The starting design is a helical minibinder of 92 residues, set against an AraC effector-binding domain-containing protein from Bacilli.

Target sequence: MLLKDVEKVHKQKMKFIGFSTKASLNEDIQFNIVKNLREQILTQLPLIKNRLNDSIFLIQVYEEEEWTPDTPYTHMVAVEVKDFSVVPNAMITHTIPNGEFLVFKHRGPEENIDSTYIAMNEWLEENNYVAPRLFDIEQWEDLTAMNNHDHIIKIYIPL

Starting binder: RYQLVKYAMSLAKDYDKEFRKKVYRLMAKVVELYYYGYNGKEAKKIAKDMVADFIAENGVTSEEQKRALKKIVVFLLLQYFADYEPTAEDLQ

Predicted starting complex, target first:
């Protein structure tokens, strides 16, 4: 069991700015979609003056139709901001309304994160969380440590 | 990644809750082959043994259920191992 300290949290409305691309899982694997979005936000960080924290977020927004590895969905890499008073020209905005989330922690290198997602899916099923899910969030608190065995990635699942 | 796992488990939707927990464990072991650095040929052989052991240990007698377990494992091998070469039987 890789899961520790699963928490249920209430989050106030969250405001994000960043870059997004609509692509399938197989396209992301082939073209490094998320990796490229991460590189884009990193080059633009100095332009963002109203960040609420030092984290970078991966936000994945799903379509209502059945998901397959070839079904496109939205990948956004973003930072959390206080407001949308200053949005660099190339960036887009995204707002997540206030709500309840389960927070799961992946401990270890980013490349091993799928083991955590398997354990997470098992945990959700065991605890009868079966609601349709329209998005999820990964929080990357320190990109320089993403390959470390002690690195933590937080995964937010909306309830 | 969540949707990938959910999709893989949909191939085994008819199992009871306790049995499905064991399927999650099988999936984790198959994915770990990639993280341990096995190539597709090695992973194919090991995963085939894992499925056979799983079937024997859990008393799986339904041919439909055996096929579902094999489909889950073939799906994972296809997702993680670019050099994995399934047979026509594996894809059915």
């Amino acid at each position: 069991m890789l899961l520790k300290d699963v928490e249920k949290v209430h989050k106030q409305k969250m405001k994000f700015i960043g870059f997004s691309t609509k692509a399938s899982l197989n396209e992301d694997i082939q073209f490094n979609i998320v990796k490229n979005l991460r590189e884009q936000i990193l080059t633009q960080l100095p332009l963002i003056k109203n960040r609420l924290n030092d984290s970078i977020f991966l936000i994945q927004v799903y379509e209502e139709e059945e998901w397959t590895p070839d079904t496109p969905y939205t990948h956004m890499v973003a930072v959390e901001v206080k407001d949308f008073s200053v949005v660099p020209n190339a960036m887009i905005t995204h707002t997540i309304p206030n709500g309840e989330f389960l927070v799961f922690k992946h401990r270890g290198p980013e490349e091993n994160i799928d083991s955590t997602y398997i354990a997470m899916n098992e945990w959700l099923e065991e605890n009868n969380y079966v609601a349709p899910r329209l998005f999820d969030i990964e929080q990357w608190e320190d990109l320089t440590a993403m390959n470390n065995h002690d690195h933590i990635i937080k995964i937010y699942i909306p309830l | 990644r969540y949707q990938l796992v959910k999709y893989a488990m949909s191939l085994a939707k008819d199992y009871d809750k306790e049995f499905r927990k064991k399927v999650y464990r099988l999936m984790a072991k198959v994915v770990e082959l990639y993280y341990y650095g096995y190539n597709g040929k090695e992973a194919k052989k090991i995963a085939k043994d894992m499925v056979a052991d799983f079937i024997a240990e859990n008393g799986v007698t339904s041919e439909e259920q055996k096929r579902a377990l094999k489909k889950i494992v073939v799906f994972l091998l296809l997702q993680y191992f670019a050099d994995y070469e399934p047979t026509a039987e594996d894809l059915q």

The binder's first helix lies between the target's Trp67 loop and the helix carrying Tyr117 and Asn121. Its second helix follows that target helix past Ile118 and the acidic Glu122, Glu125 and Glu126, while its fourth reaches target Pro69 and Asp114. All structures here are models, and the effects on binding are estimated from them without experimental testing. Each mutant is made from the best design so far and compared with it.

## Mutant 1: position 24

We begin with binder tyrosine 24 to alanine. This helix 2 tyrosine rests against target Ile118, Asn121 and Glu122 and hydrogen bonds to Glu125. The mutation is predicted to be severely damaging. The binder can no longer be placed reliably, which suggests that the ring and its hydroxyl form an anchor that a methyl group cannot replace.

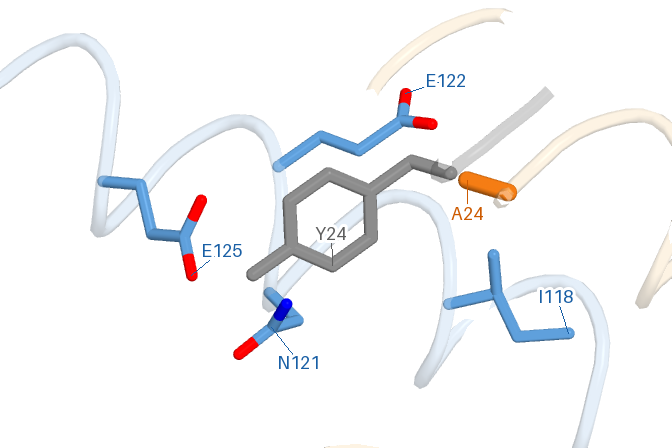
Binder tyrosine 24 (old side chain, gray) to alanine (new, orange), with target Ile118, Asn121, Glu122 and Glu125 in blue. Dashes in these pictures mark polar contacts in a single prediction; the text goes by what most predictions agree on, which may be fewer bonds.

## Mutant 2: position 52

Alanine 52 to aspartate changes a site on binder helix 3 with no consistent target contact. It is predicted to be tolerated, without benefit. The aspartate also stays clear of the target, probably explaining the indifference, although binder Arg1 picks up a salt bridge to target Glu138.

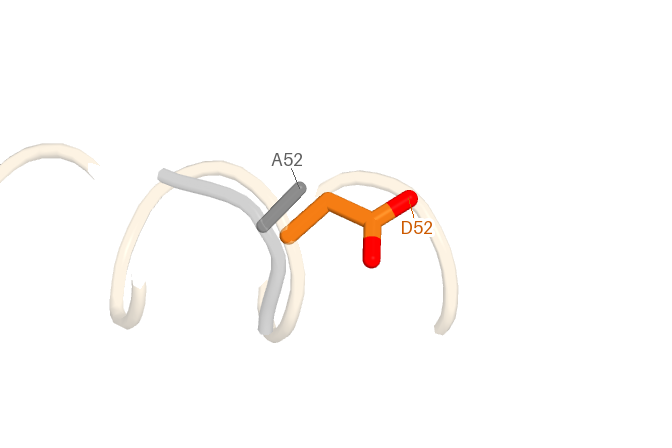
Binder alanine 52 to aspartate, with no target residue near enough to show.

## Mutant 3: position 32

Glutamate 32 to aspartate shortens an acid on binder helix 2 that has no regular partner on the target. The predicted effect is neutral. The aspartate hydrogen bonds to target Ser115, but such a bond may only repay the cost of displacing water.

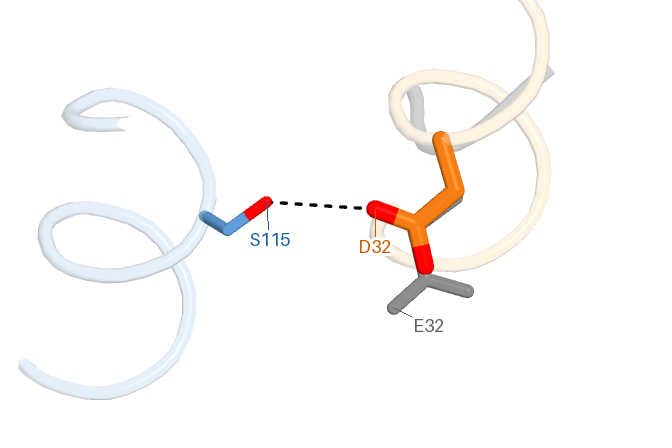
Binder glutamate 32 to aspartate, beside target Ser115.

## Mutant 4: position 75

On binder helix 4, phenylalanine 75 to leucine replaces a ring lying against target Pro69. This is predicted to be tolerated. Leucine only grazes the proline, while binder Tyr35 gains hydrogen bonds to the target backbone at Asn112 and Ser115. Either the ring contributes little or those bonds compensate.

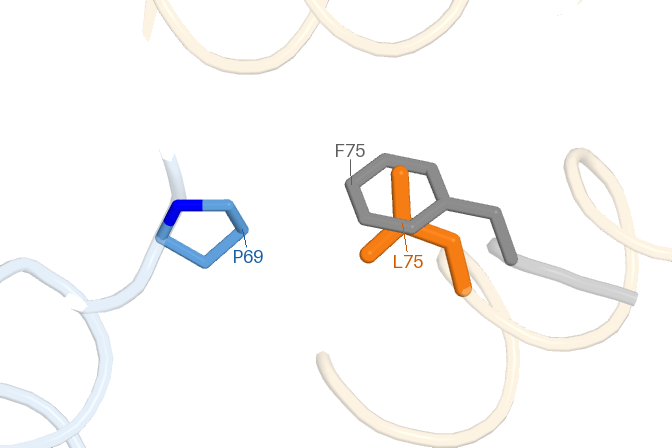
Binder phenylalanine 75 to leucine, next to target Pro69.

## Mutant 5: positions 3 and 35

This mutant combines glutamine 3 to asparagine with tyrosine 35 to phenylalanine. The binder's glutamine touches target Tyr62 and Trp67, and its tyrosine touches target Asn112. Predicted binding is essentially unchanged, so the starting design remains the best so far. Both replacements keep those partners, and the phenylalanine adds target Glu111, consistent with conservative swaps.

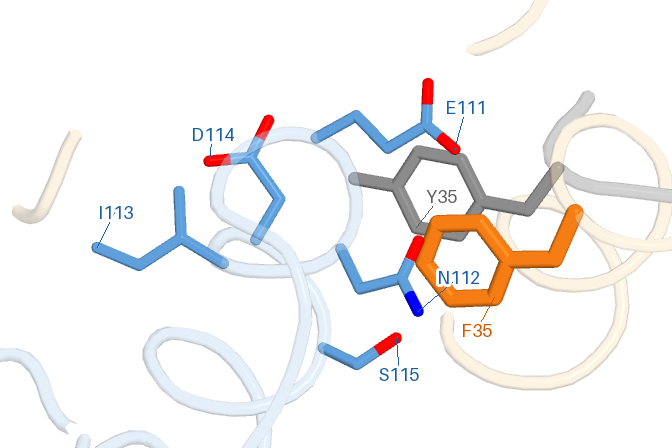
Binder tyrosine 35 to phenylalanine, alongside target Glu111 through Ser115.

## Mutant 6: position 2

Tyrosine 2 to glutamate, at the start of binder helix 1, removes a ring that contacts target Tyr117, Met120, Asn121, Leu124 and Arg133. The mutation is predicted to be advantageous and is carried forward. Glutamate still touches Tyr117, hydrogen bonds to Asn121 and forms a salt bridge with Arg133, plausibly outweighing the lost packing in this setting. Binder Arg1 also switches its salt bridge from target Asp114 to Glu110.

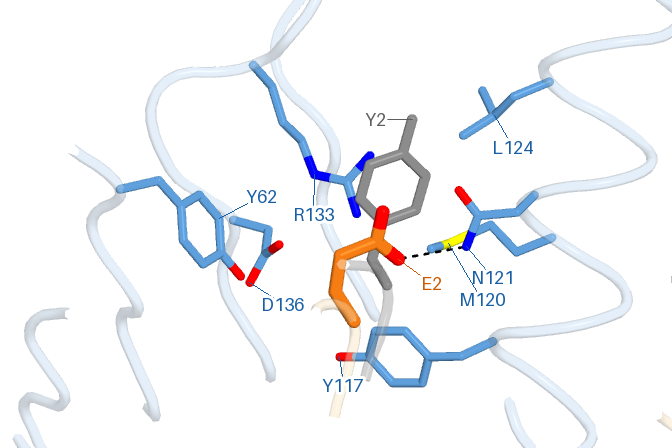
Binder tyrosine 2 to glutamate, among target residues including Tyr117, Asn121 and Arg133.

## Mutant 7: positions 25 and 31

Two mutations fall on binder helix 2: arginine 25 to alanine and valine 31 to threonine. The arginine forms a salt bridge with target Glu122, and the valine sits against target Ile118. Together they are predicted to be damaging. Alanine loses the bridge, and the more polar threonine only brushes target Ser115 and Ile118. Either loss could be responsible.

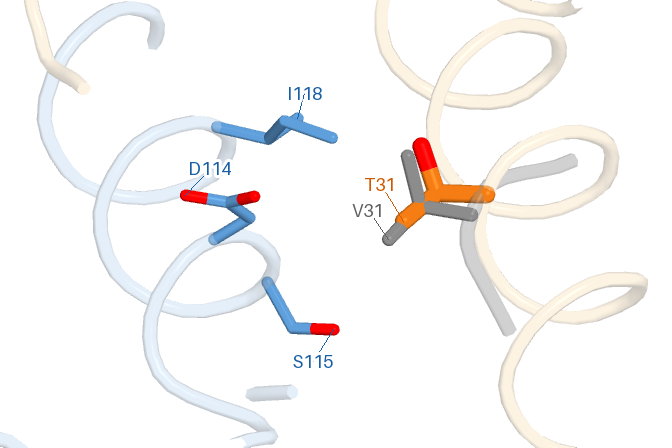
Binder valine 31 to threonine, near target Asp114, Ser115 and Ile118.

## Mutant 8: position 20

Arginine 20 to tyrosine replaces the binder's helix 2 salt bridge partner for target Glu125. The prediction is strongly damaging, and no dependable bound arrangement emerges. A neutral, rigid ring cannot reproduce that charge pair, which probably helps position the helix.

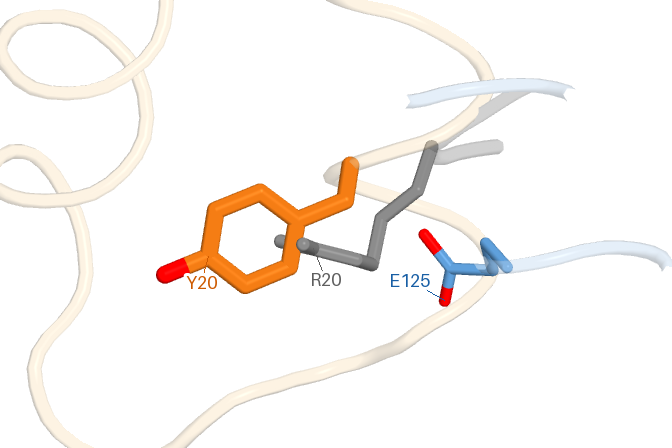
Binder arginine 20 to tyrosine, with target Glu125.

## Mutant 9: position 21

Next door, lysine 21 to glutamate reverses the charge of a binder residue resting on target Glu122. This is predicted to be highly damaging, and the design from mutant 6 stays ahead. The new carboxylate lies close to target Glu122 and Glu126, making repulsion the likely cause.

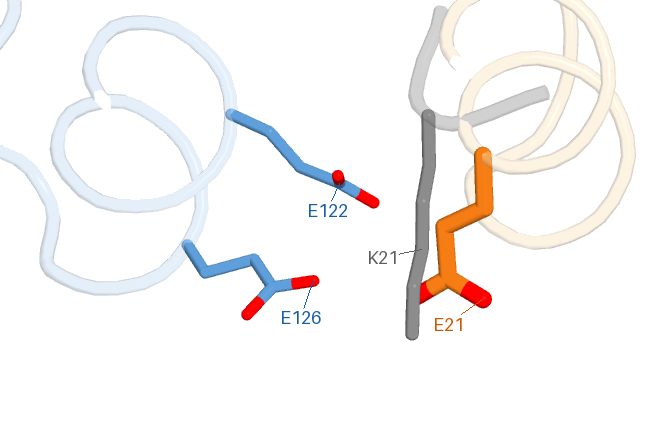
Binder lysine 21 to glutamate, near target Glu122 and Glu126.

## Mutant 10: position 3

Glutamine 3 to alanine trims a binder helix 1 residue that now touches target Tyr62, Trp67 and Tyr73 and hydrogen bonds to Trp67. It is predicted to be strongly advantageous, giving a new best design so far. Alanine keeps only the Tyr73 contact, but binder Lys6 now reaches target Trp67, and binder Arg1 meets target Leu58 and gains a backbone hydrogen bond with Asp114. A small side chain may let the helix settle in a way that glutamine and asparagine do not.

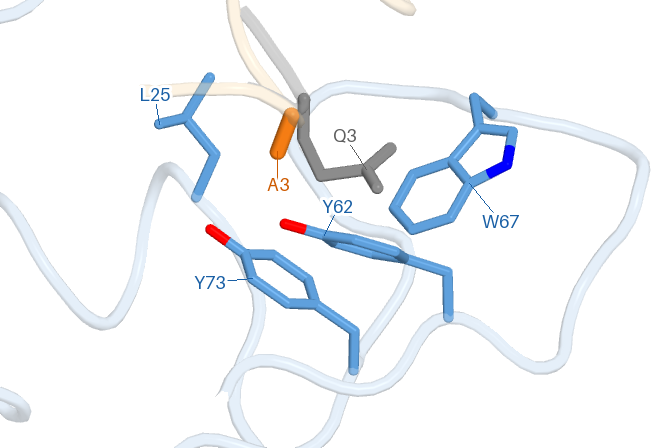
Binder glutamine 3 to alanine, amid target Leu25, Tyr62, Trp67 and Tyr73.

## Mutant 11: positions 55 and 80

Here isoleucine 55 to leucine accompanies tyrosine 80 to lysine. The isoleucine, on binder helix 3, has no lasting target contact, while the tyrosine, on helix 4, touches and hydrogen bonds to target Asp114. The pair is predicted to be tolerated but offers no gain and is not kept. Leucine remains out of contact, and lysine forms a salt bridge with Asp114, perhaps an even trade.

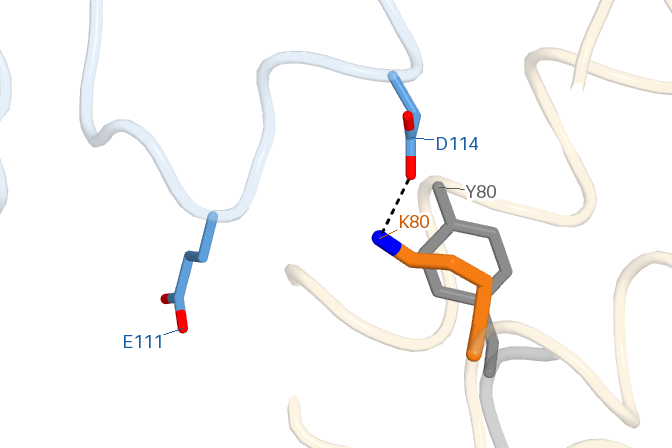
Binder tyrosine 80 to lysine, near target Glu111 and Asp114.

## Mutant 12: position 2

Glutamate 2 to phenylalanine removes the binder acid that bonds with target Asn121 and Arg133, touches Tyr62 and Tyr117, and sits near the like-charged Asp136. The swap is predicted to be damaging, so glutamate stays. The ring contacts all of these except Asp136, but packing alone apparently does not make up for the lost polar bonds.

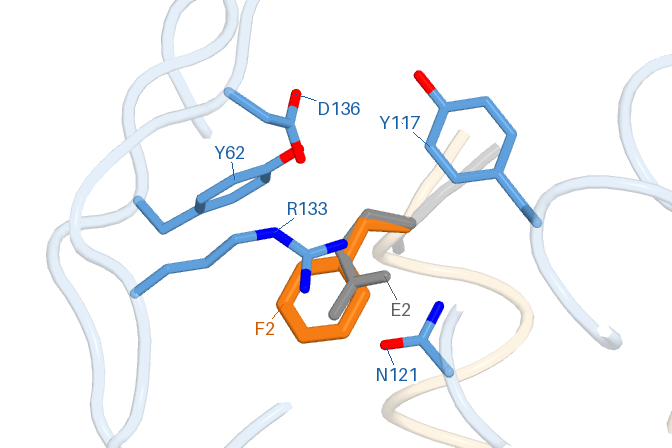
Binder glutamate 2 to phenylalanine, with target Tyr62, Tyr117, Asn121, Arg133 and Asp136.

## Mutant 13: positions 2 and 12

Glutamate 2 to tyrosine comes with alanine 12 to valine, both on binder helix 1. The glutamate has the contacts just described, and the alanine has no steady ones. This combination is predicted to be advantageous, and both mutations are kept.

Tyrosine touches the same target residues as phenylalanine did, and valine stays off the interface. Binder Ala3 gains a backbone hydrogen bond with target Trp67, and binder Gln79 reaches target Leu25. The contacts do not explain why tyrosine, earlier outdone by glutamate, now features in the better design. The neighboring Ala3 may alter the preference, or Val12 may act within the binder.

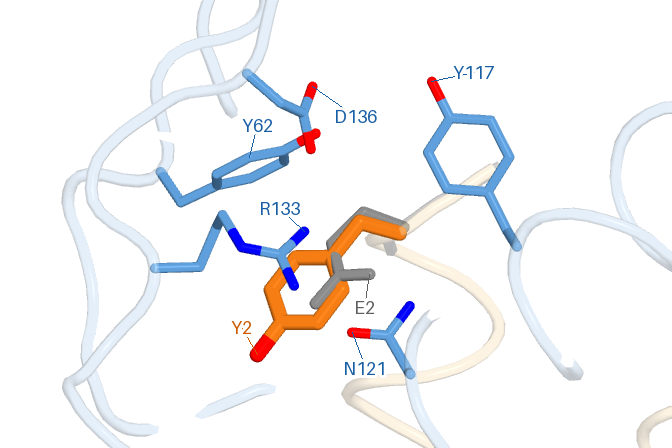
Binder glutamate 2 to tyrosine, with target Tyr62, Tyr117, Asn121, Arg133 and Asp136.

## Mutant 14: positions 7 and 28

Tyrosine 7 to glutamine is paired with alanine 28 to isoleucine. The binder's tyrosine lies across target Trp67, Thr68 and Pro69, while its alanine just reaches target Ile118. The result is predicted to be very damaging. Glutamine loses Trp67, and isoleucine presses against target Ile118 and Ala119. Lost aromatic packing, crowding between the helices, or both could account for it.

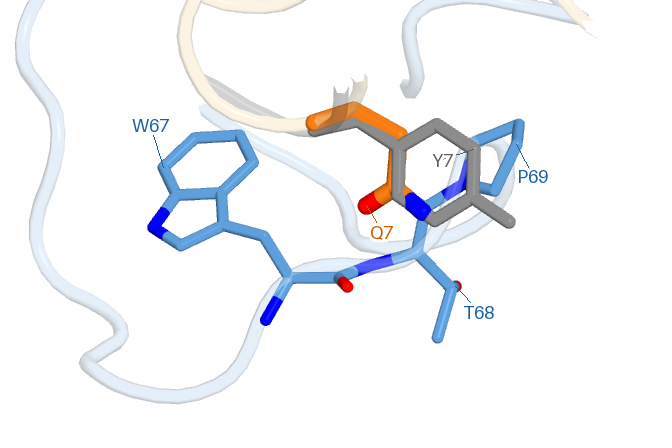
Binder tyrosine 7 to glutamine, beside target Trp67, Thr68 and Pro69.

## Mutant 15: position 2

Tyrosine 2 to tryptophan enlarges the binder ring that meets target Tyr62, Tyr117, Asn121 and Arg133. It is predicted to be tolerated, with no advantage, so tyrosine stays. Tryptophan retains Tyr62 and Arg133 and adds a backbone hydrogen bond with Tyr62, which may offset the contacts it gives up.

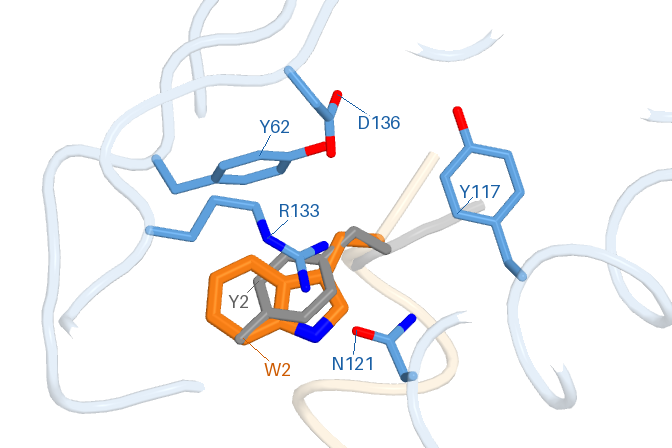
Binder tyrosine 2 to tryptophan, with target Tyr62, Tyr117, Asn121, Arg133 and Asp136.

## The best design and what the predictions favor

Mutant 13 is the best overall, predicted to bind far better than the start, with a confidently modeled interface. Because position 2 returns to tyrosine, its only net mutations are glutamine 3 to alanine and alanine 12 to valine.

Final binder: RYALVKYAMSLVKDYDKEFRKKVYRLMAKVVELYYYGYNGKEAKKIAKDMVADFIAENGVTSEEQKRALKKIVVFLLLQYFADYEPTAEDLQ

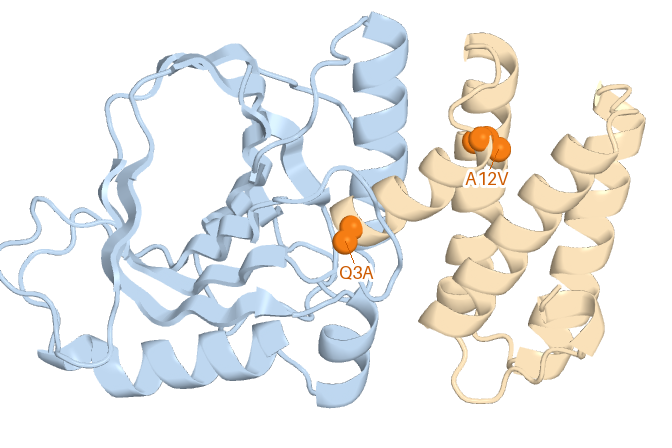
The final complex, with the target pale blue, the binder pale orange and the changed binder side chains, Ala3 and Val12, as orange spheres.

The predictions favor a binder that meets the target's acidic helix with positive charge and an aromatic anchor. Binder Arg20, Lys21 and Tyr24 have the clearest support. Keeping binder Arg25 at target Glu122, binder Val31 and a small residue 28 at target Ile118, and binder Tyr7 on the target's Trp67 loop also looks prudent, though that evidence comes from paired mutations.

Binder position 3 does best with a small side chain. Position 2 appears to depend on context: glutamate, tyrosine and tryptophan, each with a polar group, all serve, while phenylalanine falls behind glutamate. Binder positions 32, 35, 52, 55, 75 and 80 accept the replacements tried without gain. Above all, the predictions argue against removing the ring at 24, giving up the salt bridge at 20, or placing an acid at 21 opposite the target's glutamates.